# Antibody Fv substitutions against a DUF4911 protein

The target is a DUF4911 domain-containing protein from Chloroflexota.

Target sequence: MPNETTYEIHIRNVLDEKWSSYFVPLTLTFGTDETILTGVVHDQAELFGILLKIRDSGLTLVALMPLSAQ

Starting Fv, numbered sequentially along each chain: VH: EVQLVESGGGLVQPGGSLRLSCAASGFTDSSRYESWVRQAPGKGPEWVANISHDGSFIHYVDSVKGRFTISRDNAKNSLYLQMNSLRAEDTAVYYCARDRRSQPSLAYWGQGTLVTVSS VL: DIQMTQSPSSLSASVGDRVTVTCRASEFIFTLLNWYQQKPGKAPKVLIYAADRLASGVPSRFSGSGSGTDFTLTISSLQPEDFATYYCQQSLLLPWTFGQGTKLEIK

All structures and binding effects described here are computed, and none has been measured.

## The target's strands

The first mutant, light-chain Leu32Tyr in CDR-L1, has far weaker predicted binding than the starting Fv. Leu32 rests against target Leu61, Ala63 and Leu64, whereas the tyrosine mutant cannot be placed reliably. A larger ring with a polar tip may not fit this nonpolar surface.

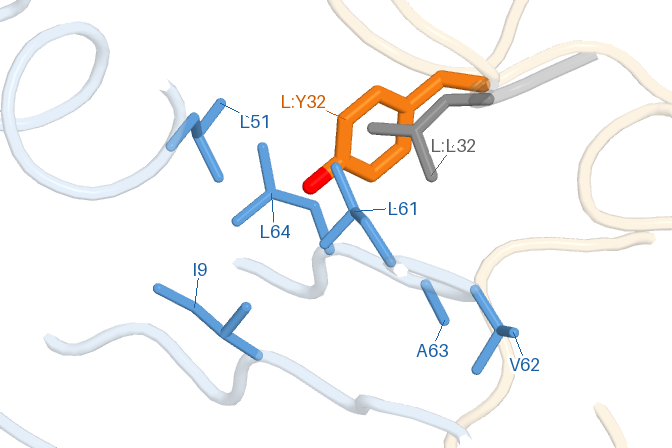
Light-chain Leu32Tyr overlaid on the parent pose near target Leu61, Ala63 and Leu64, with the old side chain gray, the new one orange and target residues blue. Throughout, dashed lines are the polar contacts of just the one model drawn; the description keeps to bonds found in a majority of the models.

Heavy-chain Arg32Tyr in CDR-H1, paired with light-chain Leu92Phe in CDR-L3, is expected to hurt. Tyr32 keeps contact with target Met65 and hydrogen-bonds to His10, but gives up the arginine's salt bridge to Glu8. Phe92 extends the leucine's contact with target Phe48 to Leu51 and Leu64. Elsewhere, heavy-chain Ser56 and light-chain Leu93 lose contacts. Leaving Glu8 without a charged partner could contribute, though neither substitution is isolated.

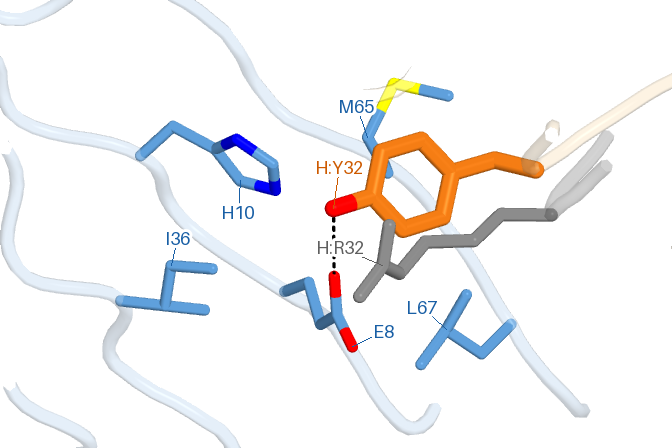
Heavy-chain Arg32Tyr with target Glu8, His10 and Met65.

Heavy-chain Arg101Tyr in CDR-H3 leaves predicted binding about the same. The arginine only grazes target His10 and Glu34, and the tyrosine finds no lasting partner, so there seems little to lose in this parent sequence.

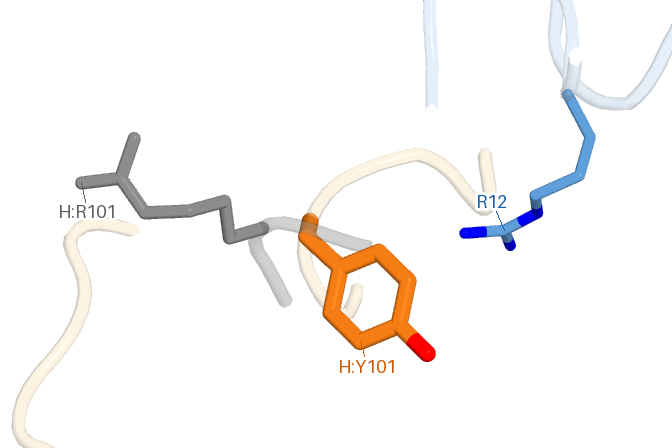
Heavy-chain Arg101Tyr with target Arg12.

Combining heavy-chain Arg32Tyr with Phe57Met in CDR-H2 underperforms badly in silico. Tyr32 merely brushes target Glu8. Phe57 lies along target Pro66, Leu67 and Ser68, while methionine reaches only Ser68 and Ala69. Heavy-chain Ser56, light-chain Arg53 and light-chain Leu93 also lose contacts. A flexible side chain may cover this strand less well than a flat ring, but the missing salt bridge confounds the comparison.

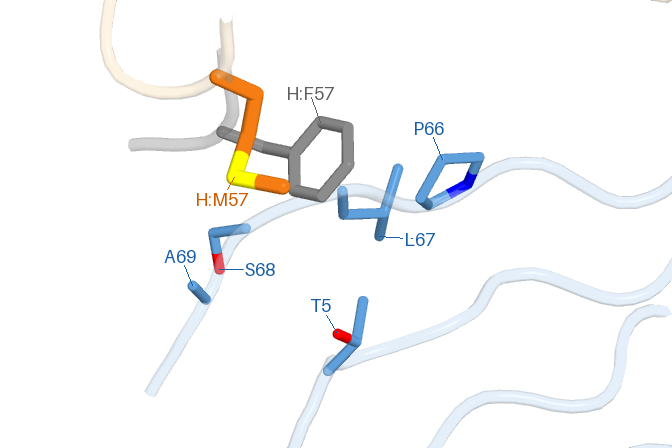
Heavy-chain Phe57Met with target Pro66, Leu67, Ser68 and Ala69.

Predicted binding is weaker with heavy-chain Ser56Val in CDR-H2. Serine hydrogen-bonds to the backbone of target Leu67 and touches Ser68; valine has no hydroxyl and holds no contact. The pose shifts, forming hydrogen bonds to target Glu8 and Thr60 and a contact with Gln70, but losing heavy-chain packing against Glu8, Met65 and Pro66. The serine probably helps set the Fv's position.

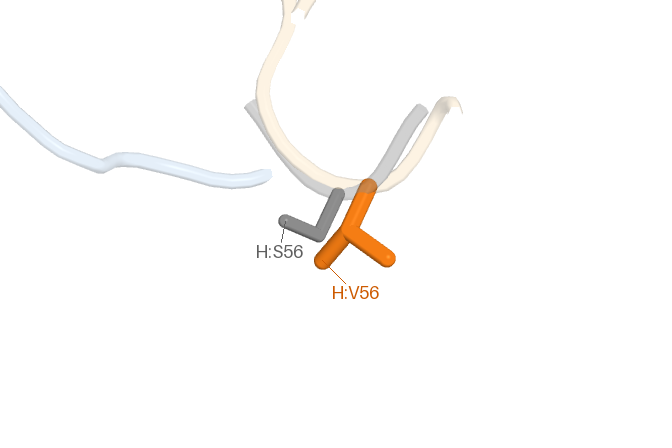
Heavy-chain Ser56Val, with the old binder overlaid on the new pose and no target residue close enough to draw.

Light-chain Ser91Thr and Leu94Tyr, both in CDR-L3, are together expected to hurt severely. The original residues only skim target Leu64 and Pro66, respectively, yet the mutant yields no dependable pose. Added bulk might disturb the loop, but the contacts do not explain so large an effect.

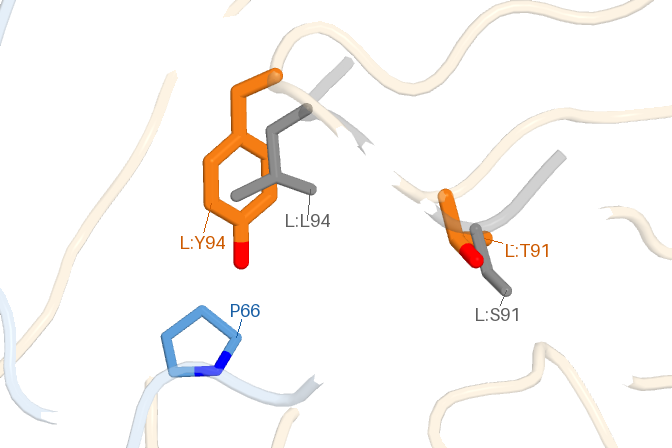
Light-chain Ser91Thr and Leu94Tyr with target Pro66.

## The target's helices and the Pro66 region

Light-chain Phe28Tyr in CDR-L1 outperforms the parent sequence in silico. Phenylalanine makes only glancing contact with Arg55 on a target helix, while tyrosine hydrogen-bonds to it. The added hydroxyl appears to supply a polar partner without sacrificing the ring. This mutant becomes the parent sequence.

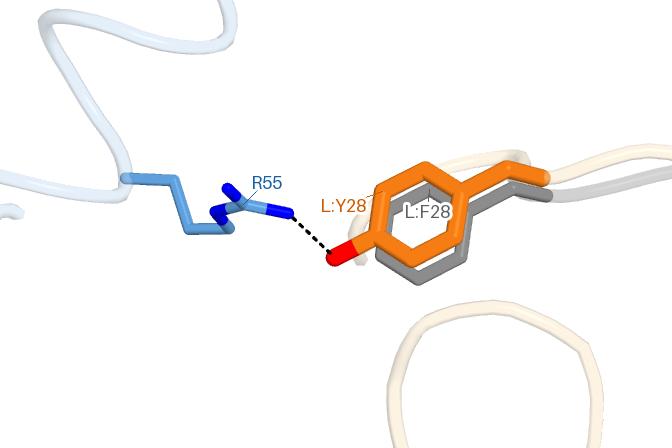
Light-chain Phe28Tyr with target Arg55.

With heavy-chain Tyr33Val in CDR-H1 and light-chain Thr31Phe in CDR-L1, predicted binding is much weaker. In the parent sequence, Tyr33 lies against target Pro66 and hydrogen-bonds to its backbone, and Thr31 bonds to the backbone of target Leu61. Neither replacement side chain can form such bonds, and the mutant's placement is uncertain. Either loss could be responsible.

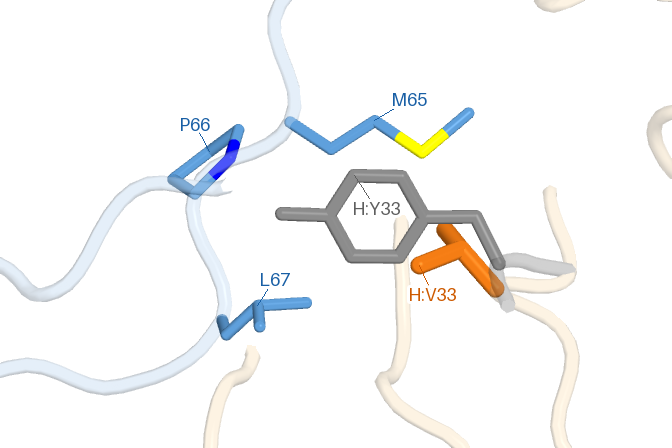
Heavy-chain Tyr33Val overlaid on the parent pose near target Met65, Pro66 and Leu67.

Heavy-chain Tyr33Ile with Phe57Trp also falls far short in silico. Isoleucine touches target Met65 and Leu67 but loses the tyrosine's packing and hydrogen bond at Pro66. Tryptophan covers the same Pro66 to Ala69 stretch as phenylalanine, while neighbouring heavy-chain Ser56 loses its backbone bond. Both Tyr33 replacements are consistent with a need for its hydroxyl-bearing ring, although neither is tested alone.

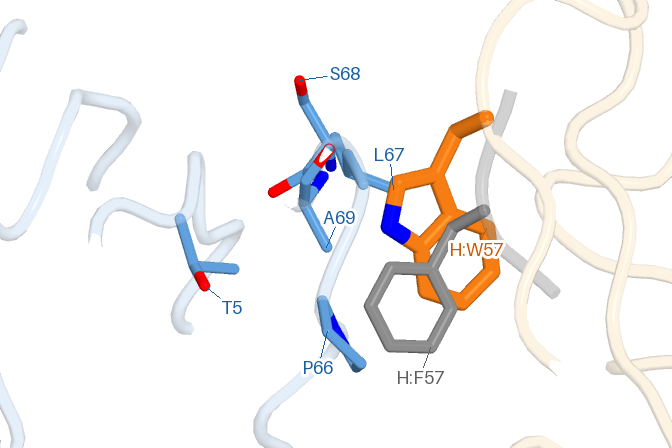
Heavy-chain Phe57Trp with target Pro66, Leu67, Ser68 and Ala69.

The light-chain pair Phe30Ala in CDR-L1 and Arg53Ile in CDR-L2 is expected to hurt greatly. Phe30 nestles against target Phe48, Leu51, Leu52 and Leu61; alanine scarcely reaches Leu61. Isoleucine removes a positive charge beside target Arg12 but makes only faint contacts there. Light-chain Tyr28 and Leu93 also lose their hold on Arg55 and Gln44. Uncovering the hydrophobic patch is a plausible cause, though this pair cannot establish it.

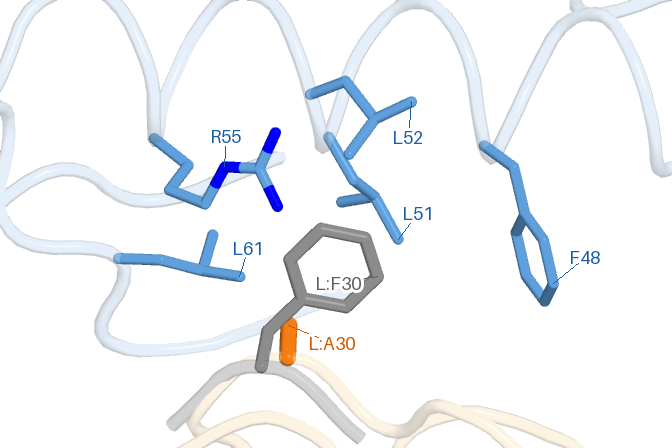
Light-chain Phe30Ala with target Phe48, Leu51, Leu52 and Leu61.

Light-chain Leu93Glu in CDR-L3 weakens predicted binding. Leucine leans on target Gln44 and Phe48, whereas glutamate just brushes Gln44. A carboxylate is probably a poor match for the aromatic surface, and a new contact between heavy-chain Asp99 and target Met65 does not compensate.

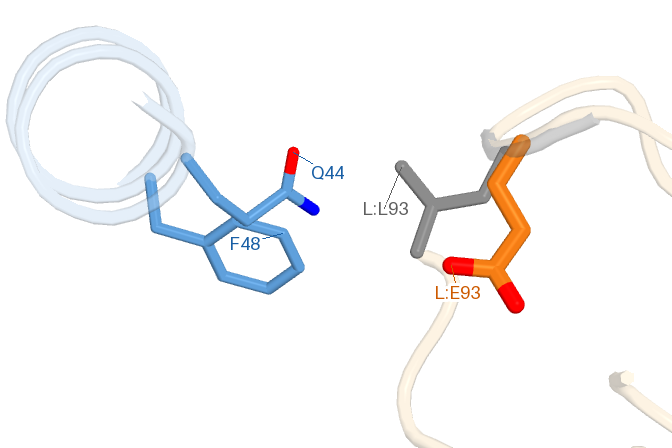
Light-chain Leu93Glu with target Gln44 and Phe48.

## Around target Arg12 and Glu8

Heavy-chain Pro104Ala in CDR-H3, together with light-chain Arg53Ile, is expected to help. Neither residue at heavy-chain position 104 makes a persistent target contact here. Ile53 retains packing against target Arg12 without placing a second positive charge beside it. Relief of repulsion may explain the gain, as might altered CDR-H3 flexibility. The result also points toward Phe30Ala as the main liability in the earlier pairing. Both substitutions enter the parent sequence.

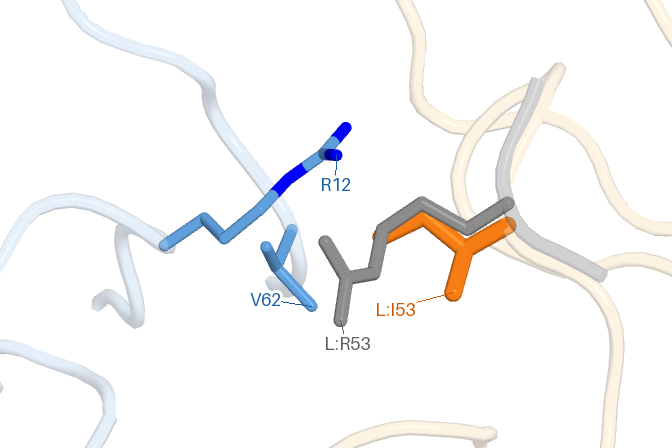
Light-chain Arg53Ile with target Arg12 and Val62.

Heavy-chain Arg101Ser makes no appreciable difference in silico. A faint contact with target His10 gives way to a faint one with Met65, again suggesting that this position contributes little so far.

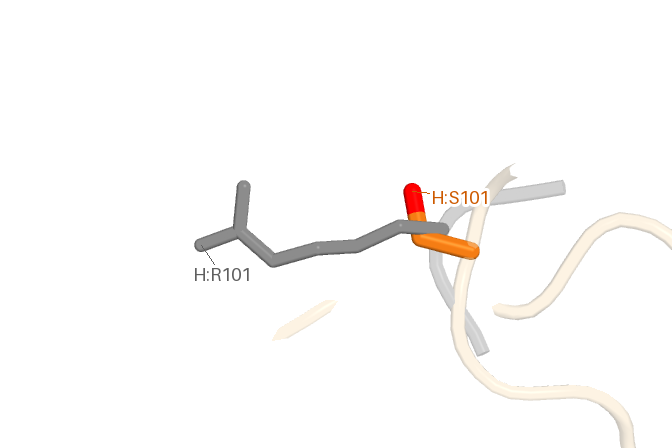
Heavy-chain Arg101Ser, with no target residue close enough to draw.

Predicted binding is stronger when heavy-chain Arg32Tyr is combined with Asp99Ser in CDR-H3. Arg32's salt bridge to target Glu8 and its packing on Met65 disappear, as does Asp99's slight touch on Met65, and neither new residue steadily contacts the target. Instead, heavy-chain Arg101 takes over the salt bridge, and both it and light-chain Trp96 settle against Met65. Removing the nearby aspartate may free Arg101 to turn toward the target. Such a handover would explain why Arg32Tyr fares differently here than in its earlier pairings. Both substitutions are carried forward.

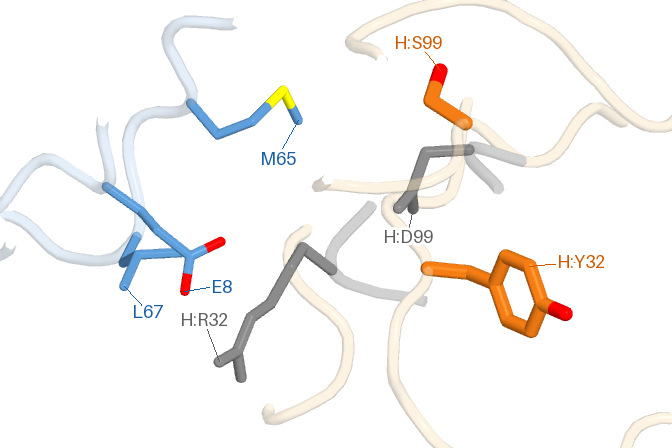
Heavy-chain Arg32Tyr and Asp99Ser with target Glu8, Met65 and Leu67.

Heavy-chain Arg101Tyr with light-chain Tyr28Ala underperforms this parent sequence in silico. Tyr101 touches target Glu8, Met65 and Leu67, but the salt bridge and a backbone hydrogen bond to His10 are gone. Ala28 cannot bond to target Arg55, and light-chain Phe30 slips off Phe48. Arg101Tyr, previously neutral, now removes a working ion pair, although its cost cannot be separated from that of Tyr28Ala.

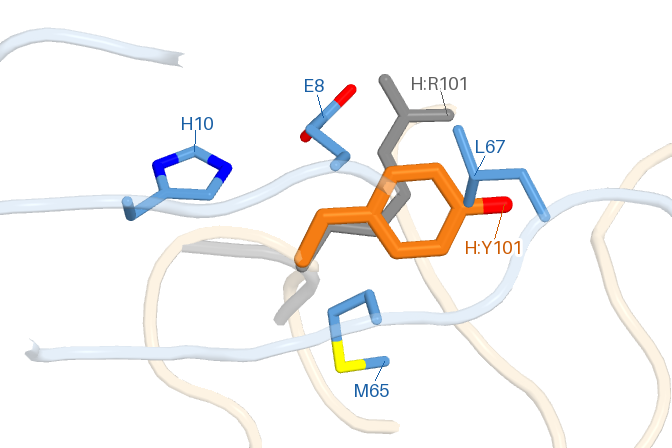
Heavy-chain Arg101Tyr with target Glu8, His10, Met65 and Leu67.

## The patch around target Leu51

Light-chain Phe30Asn makes predicted binding far weaker. Asparagine hydrogen-bonds to the backbone of target Leu59 and Leu61 and touches Thr60 and Leu61, but abandons Phe48, Leu51 and Leu52. Contacts from light-chain Tyr28, light-chain Leu93 and heavy-chain Arg101 are also lost. As with alanine, the likely problem is exposed hydrophobic surface, which the new hydrogen bonds do not offset.

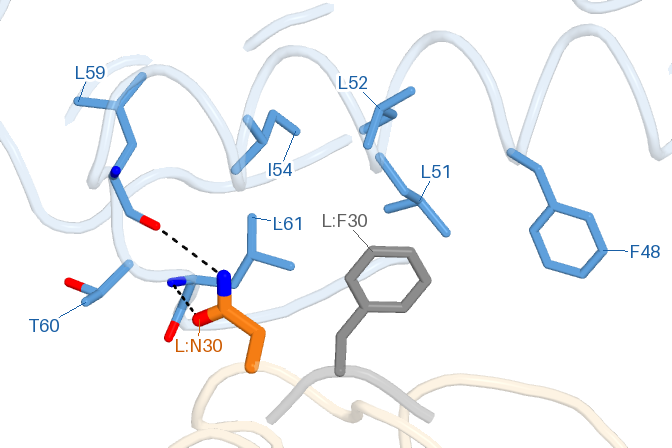
Light-chain Phe30Asn with target Phe48, Leu51, Leu52, Leu59 and Leu61.

## The whole interface

The best design carries heavy-chain Arg32Tyr, Asp99Ser and Pro104Ala, plus light-chain Phe28Tyr and Arg53Ile. It far outperforms the starting Fv in silico, and its interface is modelled with confidence.

Final Fv: VH: EVQLVESGGGLVQPGGSLRLSCAASGFTDSSYYESWVRQAPGKGPEWVANISHDGSFIHYVDSVKGRFTISRDNAKNSLYLQMNSLRAEDTAVYYCARSRRSQASLAYWGQGTLVTVSS VL: DIQMTQSPSSLSASVGDRVTVTCRASEYIFTLLNWYQQKPGKAPKVLIYAADILASGVPSRFSGSGSGTDFTLTISSLQPEDFATYYCQQSLLLPWTFGQGTKLEIK

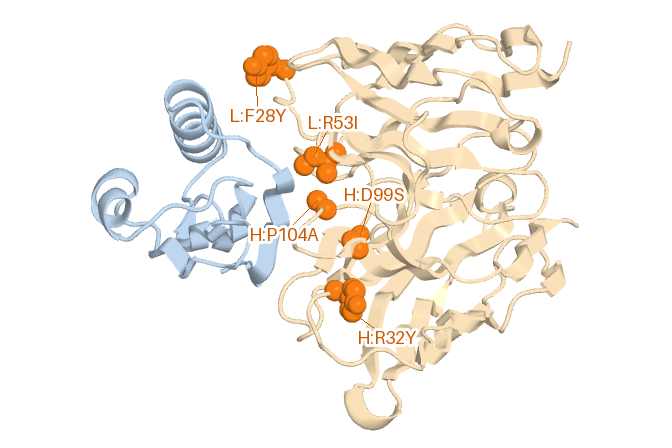
The final complex, with the target pale blue, the binder pale orange and side chains that differ from the start as orange spheres.

The predictions favor nonpolar coverage of the target's helical patch and adjoining strand. Light-chain position 30 suits a large hydrophobic ring against Phe48, Leu51, Leu52 and Leu61, supported by light-chain leucines at 32, 92 and 93. Heavy-chain Tyr33 and Phe57 provide aromatic cover from target Met65 to Ala69.

They also favor well-placed hydroxyls: light-chain Tyr28 toward target Arg55, and light-chain Thr31, heavy-chain Tyr33 and heavy-chain Ser56 toward the backbone of target Leu61, Pro66 and Leu67, respectively. Target Glu8 appears to want a positive partner, here heavy-chain Arg101, while a neutral side chain at light-chain 53 seems to suit target Arg12.

The changes the predictions argue against are a small or polar residue at light-chain 30, tyrosine at light-chain 32, a negative charge at light-chain 93 and loss of the heavy-chain Ser56 hydroxyl. Enlarging light-chain 91 and 94 together, or removing Glu8's salt bridge without a replacement, also looks unfavorable.